# Side-chain replacements in a nanobody against a helix-turn-helix regulator

The target was a helix-turn-helix transcriptional regulator from Alphaproteobacteria.

Target sequence: MESGYCSDNLQSAVPVFAALGDPVRLSIVARLSENGPLPTVQLTDGTGGITRQGINRHLRVLEDAGLVESARVGRVRQWQLRAQQIAIIREHLDRLSAVWDARIEGLRAFVEDGDER

Starting nanobody, numbered sequentially rather than by an antibody scheme: QVQLVESVGGLVQPGDSLRLSCAASGPTFSITLMAWFRQVPGKEREFVSHINYDGETNYADSVEGRFTISRDSAKRTVYLQMNTLAPEDTAAYYCAARSVYAAYGDDELDSYSWGQGTLVTVSS

In silico complex, binder last:
Amino acid sequence: MESGYCSDNLQSAVPVFAALGDPVRLSIVARLSENGPLPTVQLTDGTGGITRQGINRHLRVLEDAGLVESARVGRVRQWQLRAQQIAIIREHLDRLSAVWDARIEGLRAFVEDGDER
Amino acid sequence: QVQLVESVGGLVQPGDSLRLSCAASGPTFSITLMAWFRQVPGKEREFVSHINYDGETNYADSVEGRFTISRDSAKRTVYLQMNTLAPEDTAAYYCAARSVYAAYGDDELDSYSWGQGTLVTVSS
């Protein structure tokens, strides 16, 4: 029951992890984490030759996945991380680590019980 | 590839309601956005509504307050509830989906996979 439920939960995170699986998108997320919210033009600056159209496409991938959101402030579109969605990613990684830790703990307990005989 | 199949549309009277559904099949695990577009013959396909992976929704101004997009818990079927239909809503309605892996060309509409469309007619 629990491992089947964990597998279903991990599969539901696949699109979110896929959205992060790109160097430009990871850079956008990192910059928003440190200095967000930021306008699109500022996210374009410092990307080393990626056009504004290219940055907009990456932002669409992140927005579609629920990792970022935008709002207009005056005439400028500002971008920021969705903190809740980042926390969900952390939870998925923690669950995966916990499953592995439980398997290692079971193996250690088996070996230690066998050794004491 | 992802395949999209819309429900049958219909002929309705002004003020009526109609609900469309669209089922996605194939490699659906990568879908991050599901959307509805519509097209009147001789005009460009226009955005109606979308729902992203986190459940956030957006609507064209012309339908906001009257149309509602929703999705099943498996994120493979999207619905469009159309209330207070008017003759102006007569169009072919297309289901669309966008993958996290979508290729983007010069036209943003190229980033979508498309259903075959279903006709909704609101009599005048």
């Amino acid at each position: 029951m629990e491992s089947g439920y964990c597998s279903d939960n991990l599969q539901s995170a696949v699109p979110v992890f896929a959205a992060l699986g790109d160097p430009v998108r990871l850079s956008i997320v990192a910059r928003l984490s440190e200095n967000g919210p930021l306008p699109t033009v500022q996210l374009t600056d410092g990307t080393g030759g990626i056009t504004r159209q290219g940055i907009n496409r990456h932002l669409r991938v992140l927005e579609d996945a629920g990792l970022v959101e935008s709002a207009r402030v005056g005439r400028v579109r500002q971008w920021q991380l969705r903190a809740q969605q980042i926390a969900i990613i952390r939870e998925h990684l923690d669950r995966l680590s916990a499953v592995w830790d439980a398997r290692i703990e079971g193996l250690r307990a088996f070996v230690e019980d066998g050794d004491e005989r | 590839q992802v395949q999209l199949v819309e429900s049958v549309g219909g002929l309705v009277q002004p003020g009526d309601s109609l609900r469309l559904s669209c089922a996605a099949s194939g490699p659906t695990f990568s879908i991050t956005l599901m959307a509805w577009f519509r097209q009147v013959p001789g005009k460009e396909r226009e955005f109606v509504s979308h729902i992203n992976y986190d459940g956030e929704t957006n609507y064209a101004d012309s339908v906001e307050g009257r149309f509602t997009i929703s999705r099943d818990s498996a994120k493979r079927t999207v619905y469009l509830q159309m209330n207070t239909l008017a003759p102006e809503d007569t169009a072919a309605y297309y289901c669309a989906a966008r993958s996290v892996y979508a290729a983007y060309g010069d036209d943003e509409l190229d980033s979508y996979s498309w259903g075959q469309g279903t006709l909704v007619t609101v009599s005048s």

All structures and changes in binding described here were computed, not measured.

## Trial 1: V100L and Y104E

With V100L and Y104E, both in CDR3, predicted affinity fell far below that of the starting design. Val100 had rested against the target's Ala18 and Ala19, and Tyr104 against its Arg57 and Val61. The variant could not be placed reliably, so its contacts were unknown. Leucine may have been too long for the flat alanine patch, or glutamate unsuited to hydrophobic Val61. Neither replacement was kept.

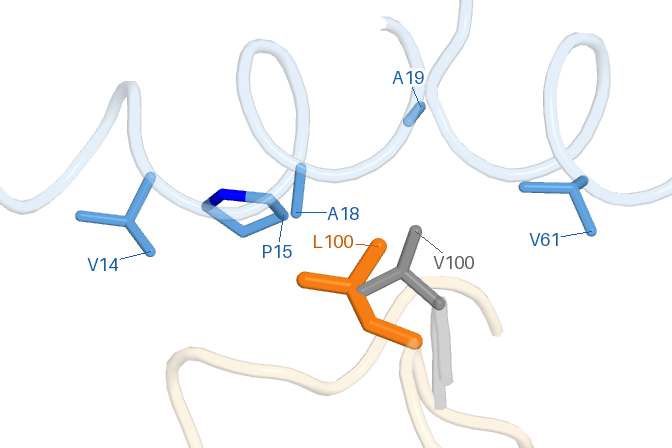
V100L overlaid on the earlier pose, with the old side chain gray, the new one orange, and target Val14, Pro15, Ala18, Ala19 and Val61 blue. Each close-up shows one of several predicted models, with close polar atoms joined by dashes; only those that persist from model to model count as bonds in the text.

## Trial 2: F29W

The CDR1 replacement F29W made the modelled interaction much weaker and was discarded. Phe29 had leaned on Val14, in a target helix, but with tryptophan no dependable binding orientation emerged. Both side chains are aromatic, so the likely difficulty was finding room for the larger indole ring.

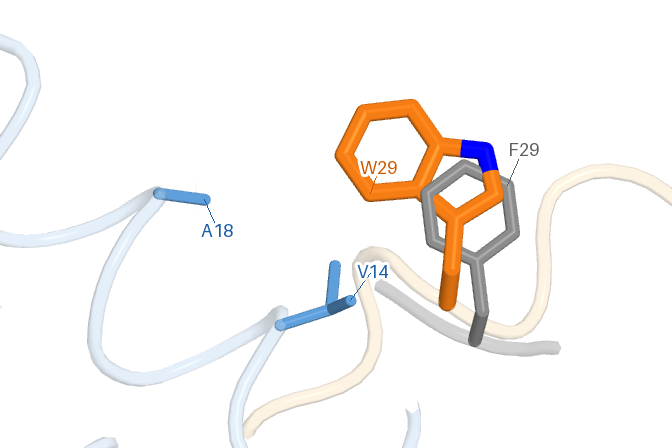
F29W beside target Val14 and Ala18.

## Trial 3: I31G and L33S

Making I31G and L33S together in CDR1 lowered predicted affinity sharply. Ile31 had only grazed the target's Pro15, whereas Leu33 had lain against its Asp64. The new complex was too uncertain to read. Serine may have left Asp64 less covered, and glycine may have loosened the loop. The starting design remained the best design so far.

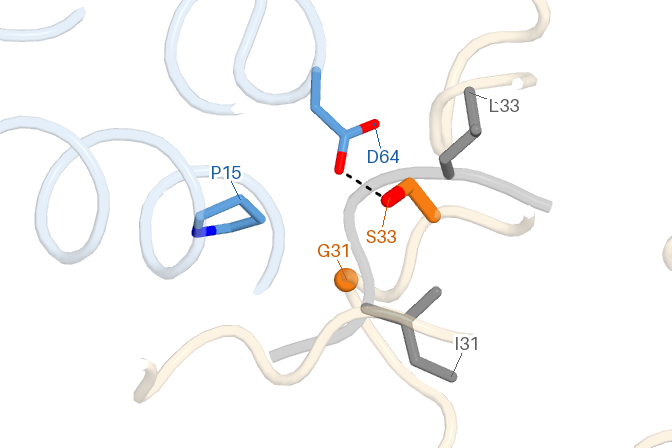
I31G and L33S with target Pro15 and Asp64.

## Trial 4: T32L and L33D

Predicted affinity was far lower with the CDR1 pair T32L and L33D, and both were dropped. Thr32 had fitted against the target's Asp64 and Ala65, and Leu33 against Asp64. No trustworthy model showed where the new side chains went. Aspartate at position 33 would plausibly repel Asp64, while leucine might overfill the space of a small threonine.

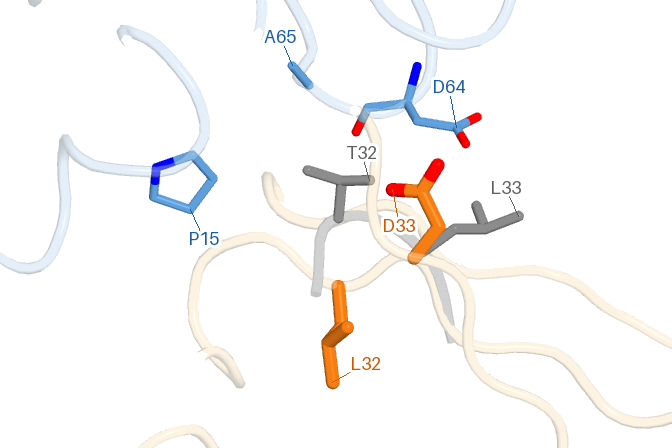
T32L and L33D overlaid on the earlier pose, near target Pro15, Asp64 and Ala65.

## Trial 5: F29S and N58K

With F29S in CDR1 and N58K in CDR2, predicted affinity rose, and the variant became the best design so far. Ser29 gave up the phenylalanine's contact with the target's Val14 and merely brushed its Pro15. Neither Asn58 nor Lys58 made a lasting target contact at this stage.

The contacts did not explain the gain, and neither replacement could be credited alone. Still, an aromatic ring at position 29 appeared dispensable, even though it had touched the target.

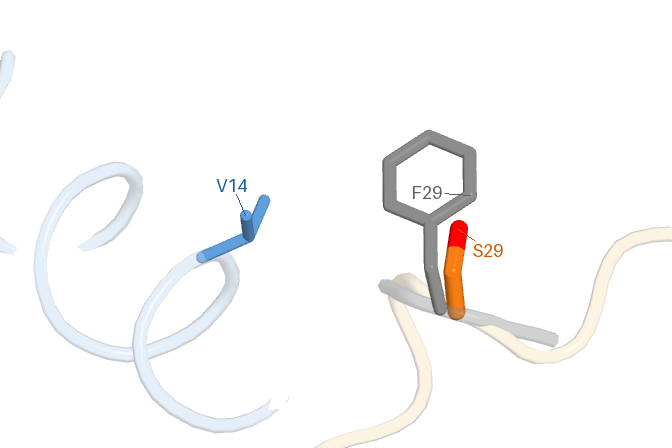
F29S next to target Val14.

## Trial 6: N52Y

The modelled interaction became much weaker with N52Y in CDR2, so asparagine stayed. Asn52 had hydrogen-bonded to the backbone of the target's Glu63 and sat against its Asp64. The variant had no convincing placement. A bond to a helix backbone demands a particular distance and angle, which the much longer tyrosine probably could not reproduce.

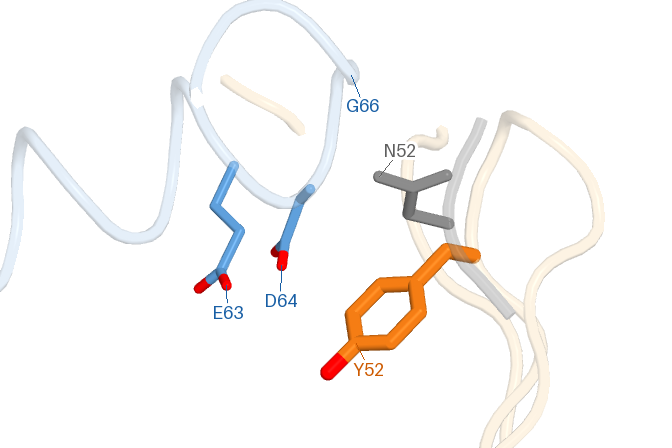
N52Y with target Glu63, Asp64 and Gly66.

## Trial 7: I31L and N52S

Combining I31L in CDR1 with N52S in CDR2 brought a steep fall in predicted affinity, and neither was retained. Ile31 had no persistent target contact in the best design so far, while Asn52 held the backbone of the target's Glu63. The variant's orientation was uncertain, but serine may have been too short to make that bond. Together with N52Y, this suggested a need for asparagine's size and shape, although I31L could have contributed.

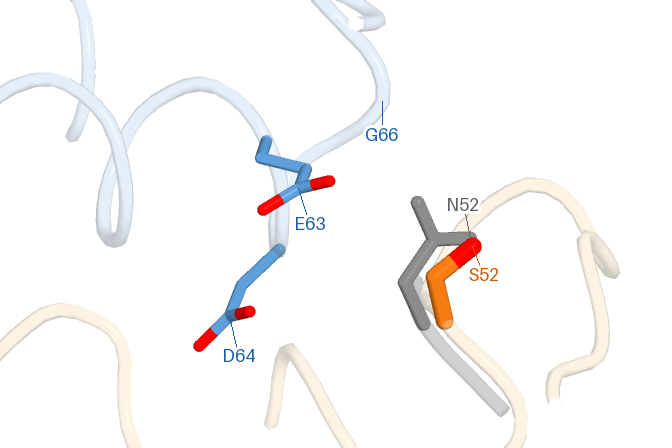
N52S with target Glu63, Asp64 and Gly66.

## Trial 8: Y53W and E56Y

The CDR2 replacements Y53W and E56Y gave lower predicted affinity and were set aside. Trp53 preserved the tyrosine's contacts with the target's Pro15, Val16 and Ala65, and its backbone-to-backbone hydrogen bond with Asp64. It touched the target's Ser12 but lost the hydrogen bond to that residue's backbone. Tyr56 hardly reached the target's Arg82, with which Glu56 had formed a salt bridge.

New packing appeared, from binder Thr32 to target Pro15 and from binder Glu108 to target Arg60. It apparently did not compensate for the lost polar bonds.

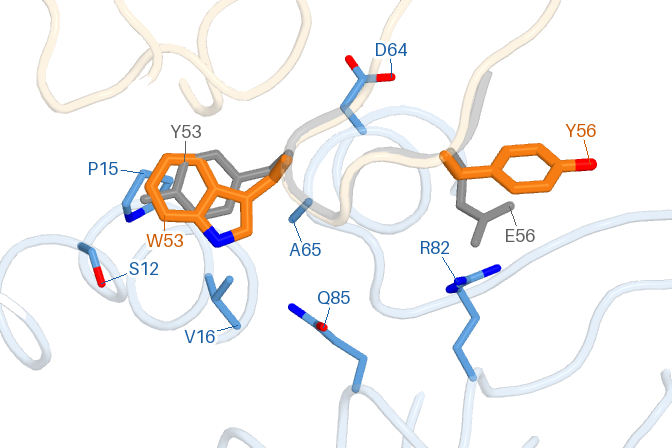
Y53W and E56Y among target Ser12, Pro15, Val16, Asp64, Ala65 and Arg82.

## Trial 9: T32I and A102P

Predicted affinity dropped far with T32I in CDR1 and A102P in CDR3, leaving the best design so far unchanged. Thr32 had touched the target's Asp64 and Ala65, while Ala102 had no regular partner on the target. The new contacts could not be established. Isoleucine shares threonine's branching but is larger and lacks the hydroxyl, which may have spoiled the fit. Proline could also have bent CDR3 out of shape.

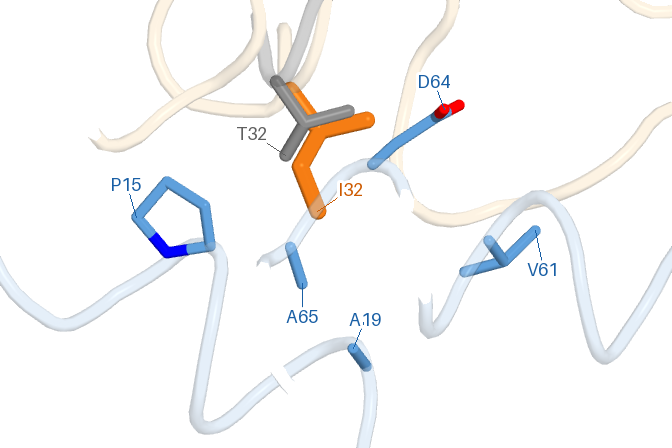
T32I amid target Pro15, Ala19, Val61, Asp64 and Ala65.

## Trial 10: Y104G and S111T

The modelled interaction grew stronger with Y104G and S111T in CDR3, and both were carried forward. Tyr104 had lain against the target's Arg57, whereas Gly104 only skimmed Arg57, Arg60 and Val61. Thr111 came lightly against Arg60, where serine had made no stable contact.

The new contacts lay mostly elsewhere. The binder's Arg98 now packed against target Arg60, its Val100 reached target Pro15, and its Ala103 backbone hydrogen-bonded to Arg60. A small, flexible glycine may have let the loop settle against the helices, though its effect was not isolated from that of S111T.

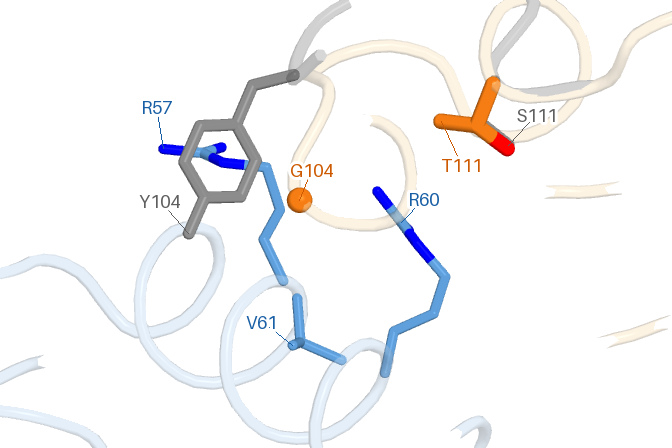
Y104G and S111T near target Arg57, Arg60 and Val61, with the earlier binder overlaid on the variant's pose.

## Trial 11: S30P and T32I

The CDR1 pair S30P and T32I left predicted affinity much lower and was rejected. Ser30 had made glancing contact with the target's Pro15, and Thr32 had nestled against its Asp64 and Ala65. The variant yielded no reliable complex, and proline may have distorted the loop. Every variant with a larger hydrophobic residue at position 32 had now fared badly, suggesting a tight site, although each carried a second replacement.

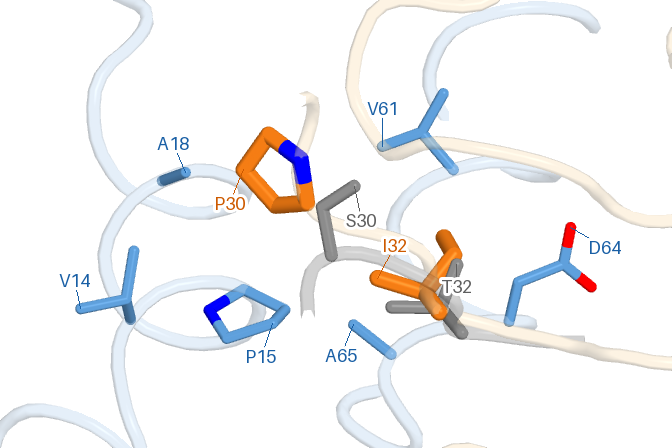
S30P and T32I with target Val14, Pro15, Ala18, Val61, Asp64 and Ala65.

## Trial 12: D54A

Predicted affinity was higher with D54A in CDR2, which joined the best design so far. Asp54 had formed a salt bridge with Arg82, in a target loop, and had touched the target's Gln85. Ala54 made only faint contact with these and with target Gly66.

This replacement stood alone, so the gain was its own, yet the contacts did not account for it. Perhaps, with the binder's Glu56 already pairing with Arg82, a second carboxylate cost more in desolvation and repulsion than it returned.

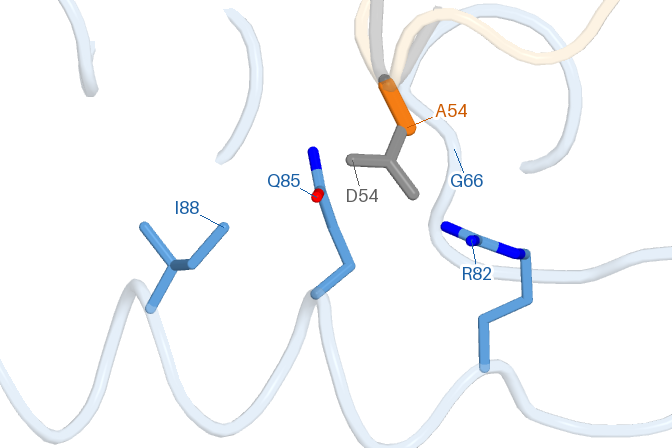
D54A near target Gly66, Arg82, Gln85 and Ile88.

## Trial 13: V100W and G105A

V100W and G105A in CDR3 weakened the modelled interaction greatly and were not kept. Val100 had covered the target's Pro15, Ala18 and Ala19, but Trp100 lost Ala19. Ala105 retained the backbone hydrogen bond that glycine made to target Arg60.

Elsewhere, binder Tyr101 came away from target Ala18, and binder Thr32 exchanged target Ala65 for Pro15. The bulky indole probably displaced its neighbours, consistent with the earlier leucine variant, though neither replacement at position 100 was tested alone.

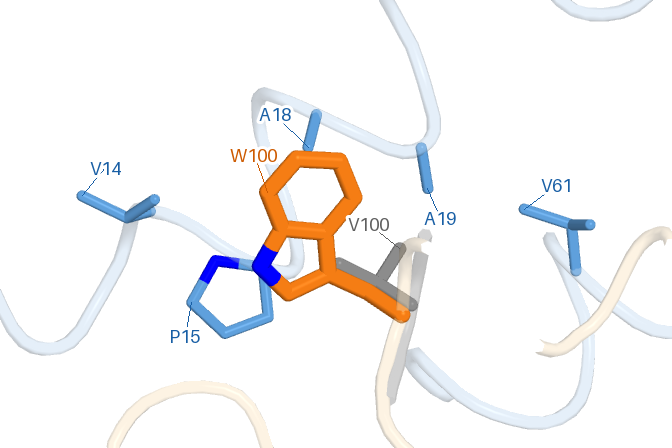
V100W facing target Val14, Pro15, Ala18, Ala19 and Val61.

## Trial 14: G104N and D106H

With G104N and D106H in CDR3, predicted affinity was essentially unchanged, and the best design so far stood. Asn104 kept the backbone hydrogen bond that Gly104 by then made to the target's Arg57, and added contact with its Val61. At position 106, aspartate's salt bridge to Arg57 gave way to a hydrogen bond and packing from histidine. Extra packing may have offset the lost charge pair, or both replacements may have mattered little.

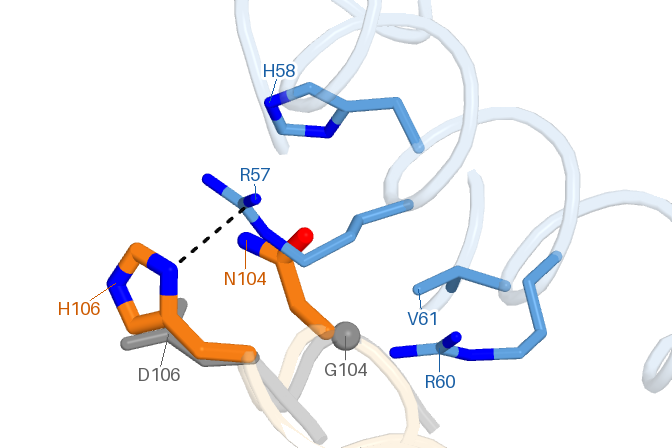
G104N and D106H alongside target Arg57, His58, Arg60 and Val61.

## Trial 15: N52R and R98D

Predicted affinity fell steeply with N52R in CDR2 and R98D in CDR3, and both were discarded. Asn52 had bonded to the target's Glu63 backbone, and Arg98 had formed a salt bridge with its Asp64 while lying against the like-charged Arg60. No credible placement was found for the variant. Aspartate might have suited Arg60 but probably repelled Asp64, and arginine was likely too long to stand in for Asn52.

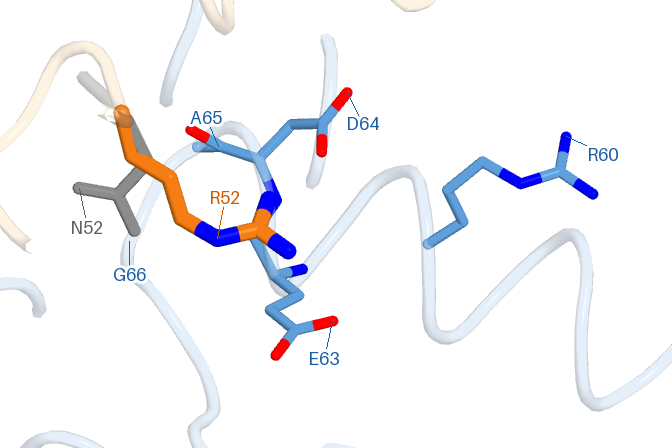
N52R overlaid on the earlier pose, with target Arg60, Glu63, Asp64, Ala65 and Gly66.

## What this target wants from a binder

The overall best design came from trial 12 and carried F29S, D54A, N58K, Y104G and S111T. Its predicted affinity was far higher than the starting design's, and its interface was modelled with confidence.

Final sequence: QVQLVESVGGLVQPGDSLRLSCAASGPTSSITLMAWFRQVPGKEREFVSHINYAGETKYADSVEGRFTISRDSAKRTVYLQMNTLAPEDTAAYYCAARSVYAAGGDDELDTYSWGQGTLVTVSS

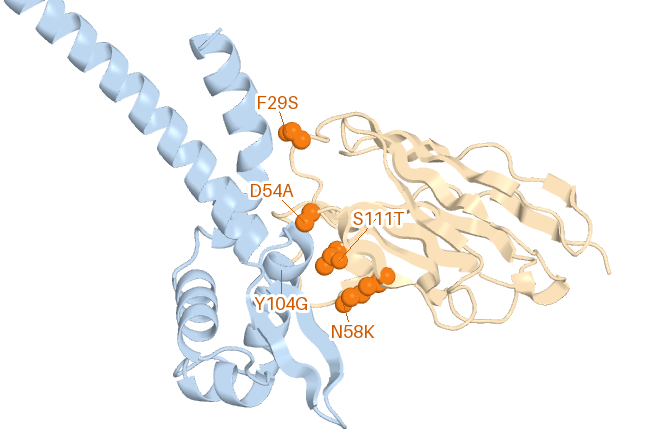
The final complex, with the target pale blue, the binder pale orange and side chains that differ from the start as orange spheres.

The predictions favored preserving the binder residues around target Asp64: small Thr32, hydrophobic Leu33, positively charged Arg98, and Asn52 with its bond to the Glu63 backbone. They also favored Tyr53, which combined ring packing with a hydrogen bond to target Ser12, and acidic Glu56 opposite target Arg82. Compact Val100 and aromatic Tyr101 covered the target's patch around Ala18.

Along target Arg57 and Arg60, the favored CDR3 made hydrogen bonds through the backbone of Ala103, Gly104 and Gly105, and a salt bridge through Asp106, although Asn104 with His106 served about equally well. Alanine was preferred to aspartate at binder position 54. Ser29 and Lys58 were favored as a pair, and in the final model Lys58 formed a salt bridge with target Glu63 despite the nearby positive charge of target Arg77.

The predictions disfavored variants with larger side chains at binder positions 29, 32, 53 or 100, any tested replacement of Asn52, serine at 33, loss of the acid at 56, or an acid facing target Asp64. Of these warnings, only F29W and N52Y rested on single replacements, and the others were inferred from pairs.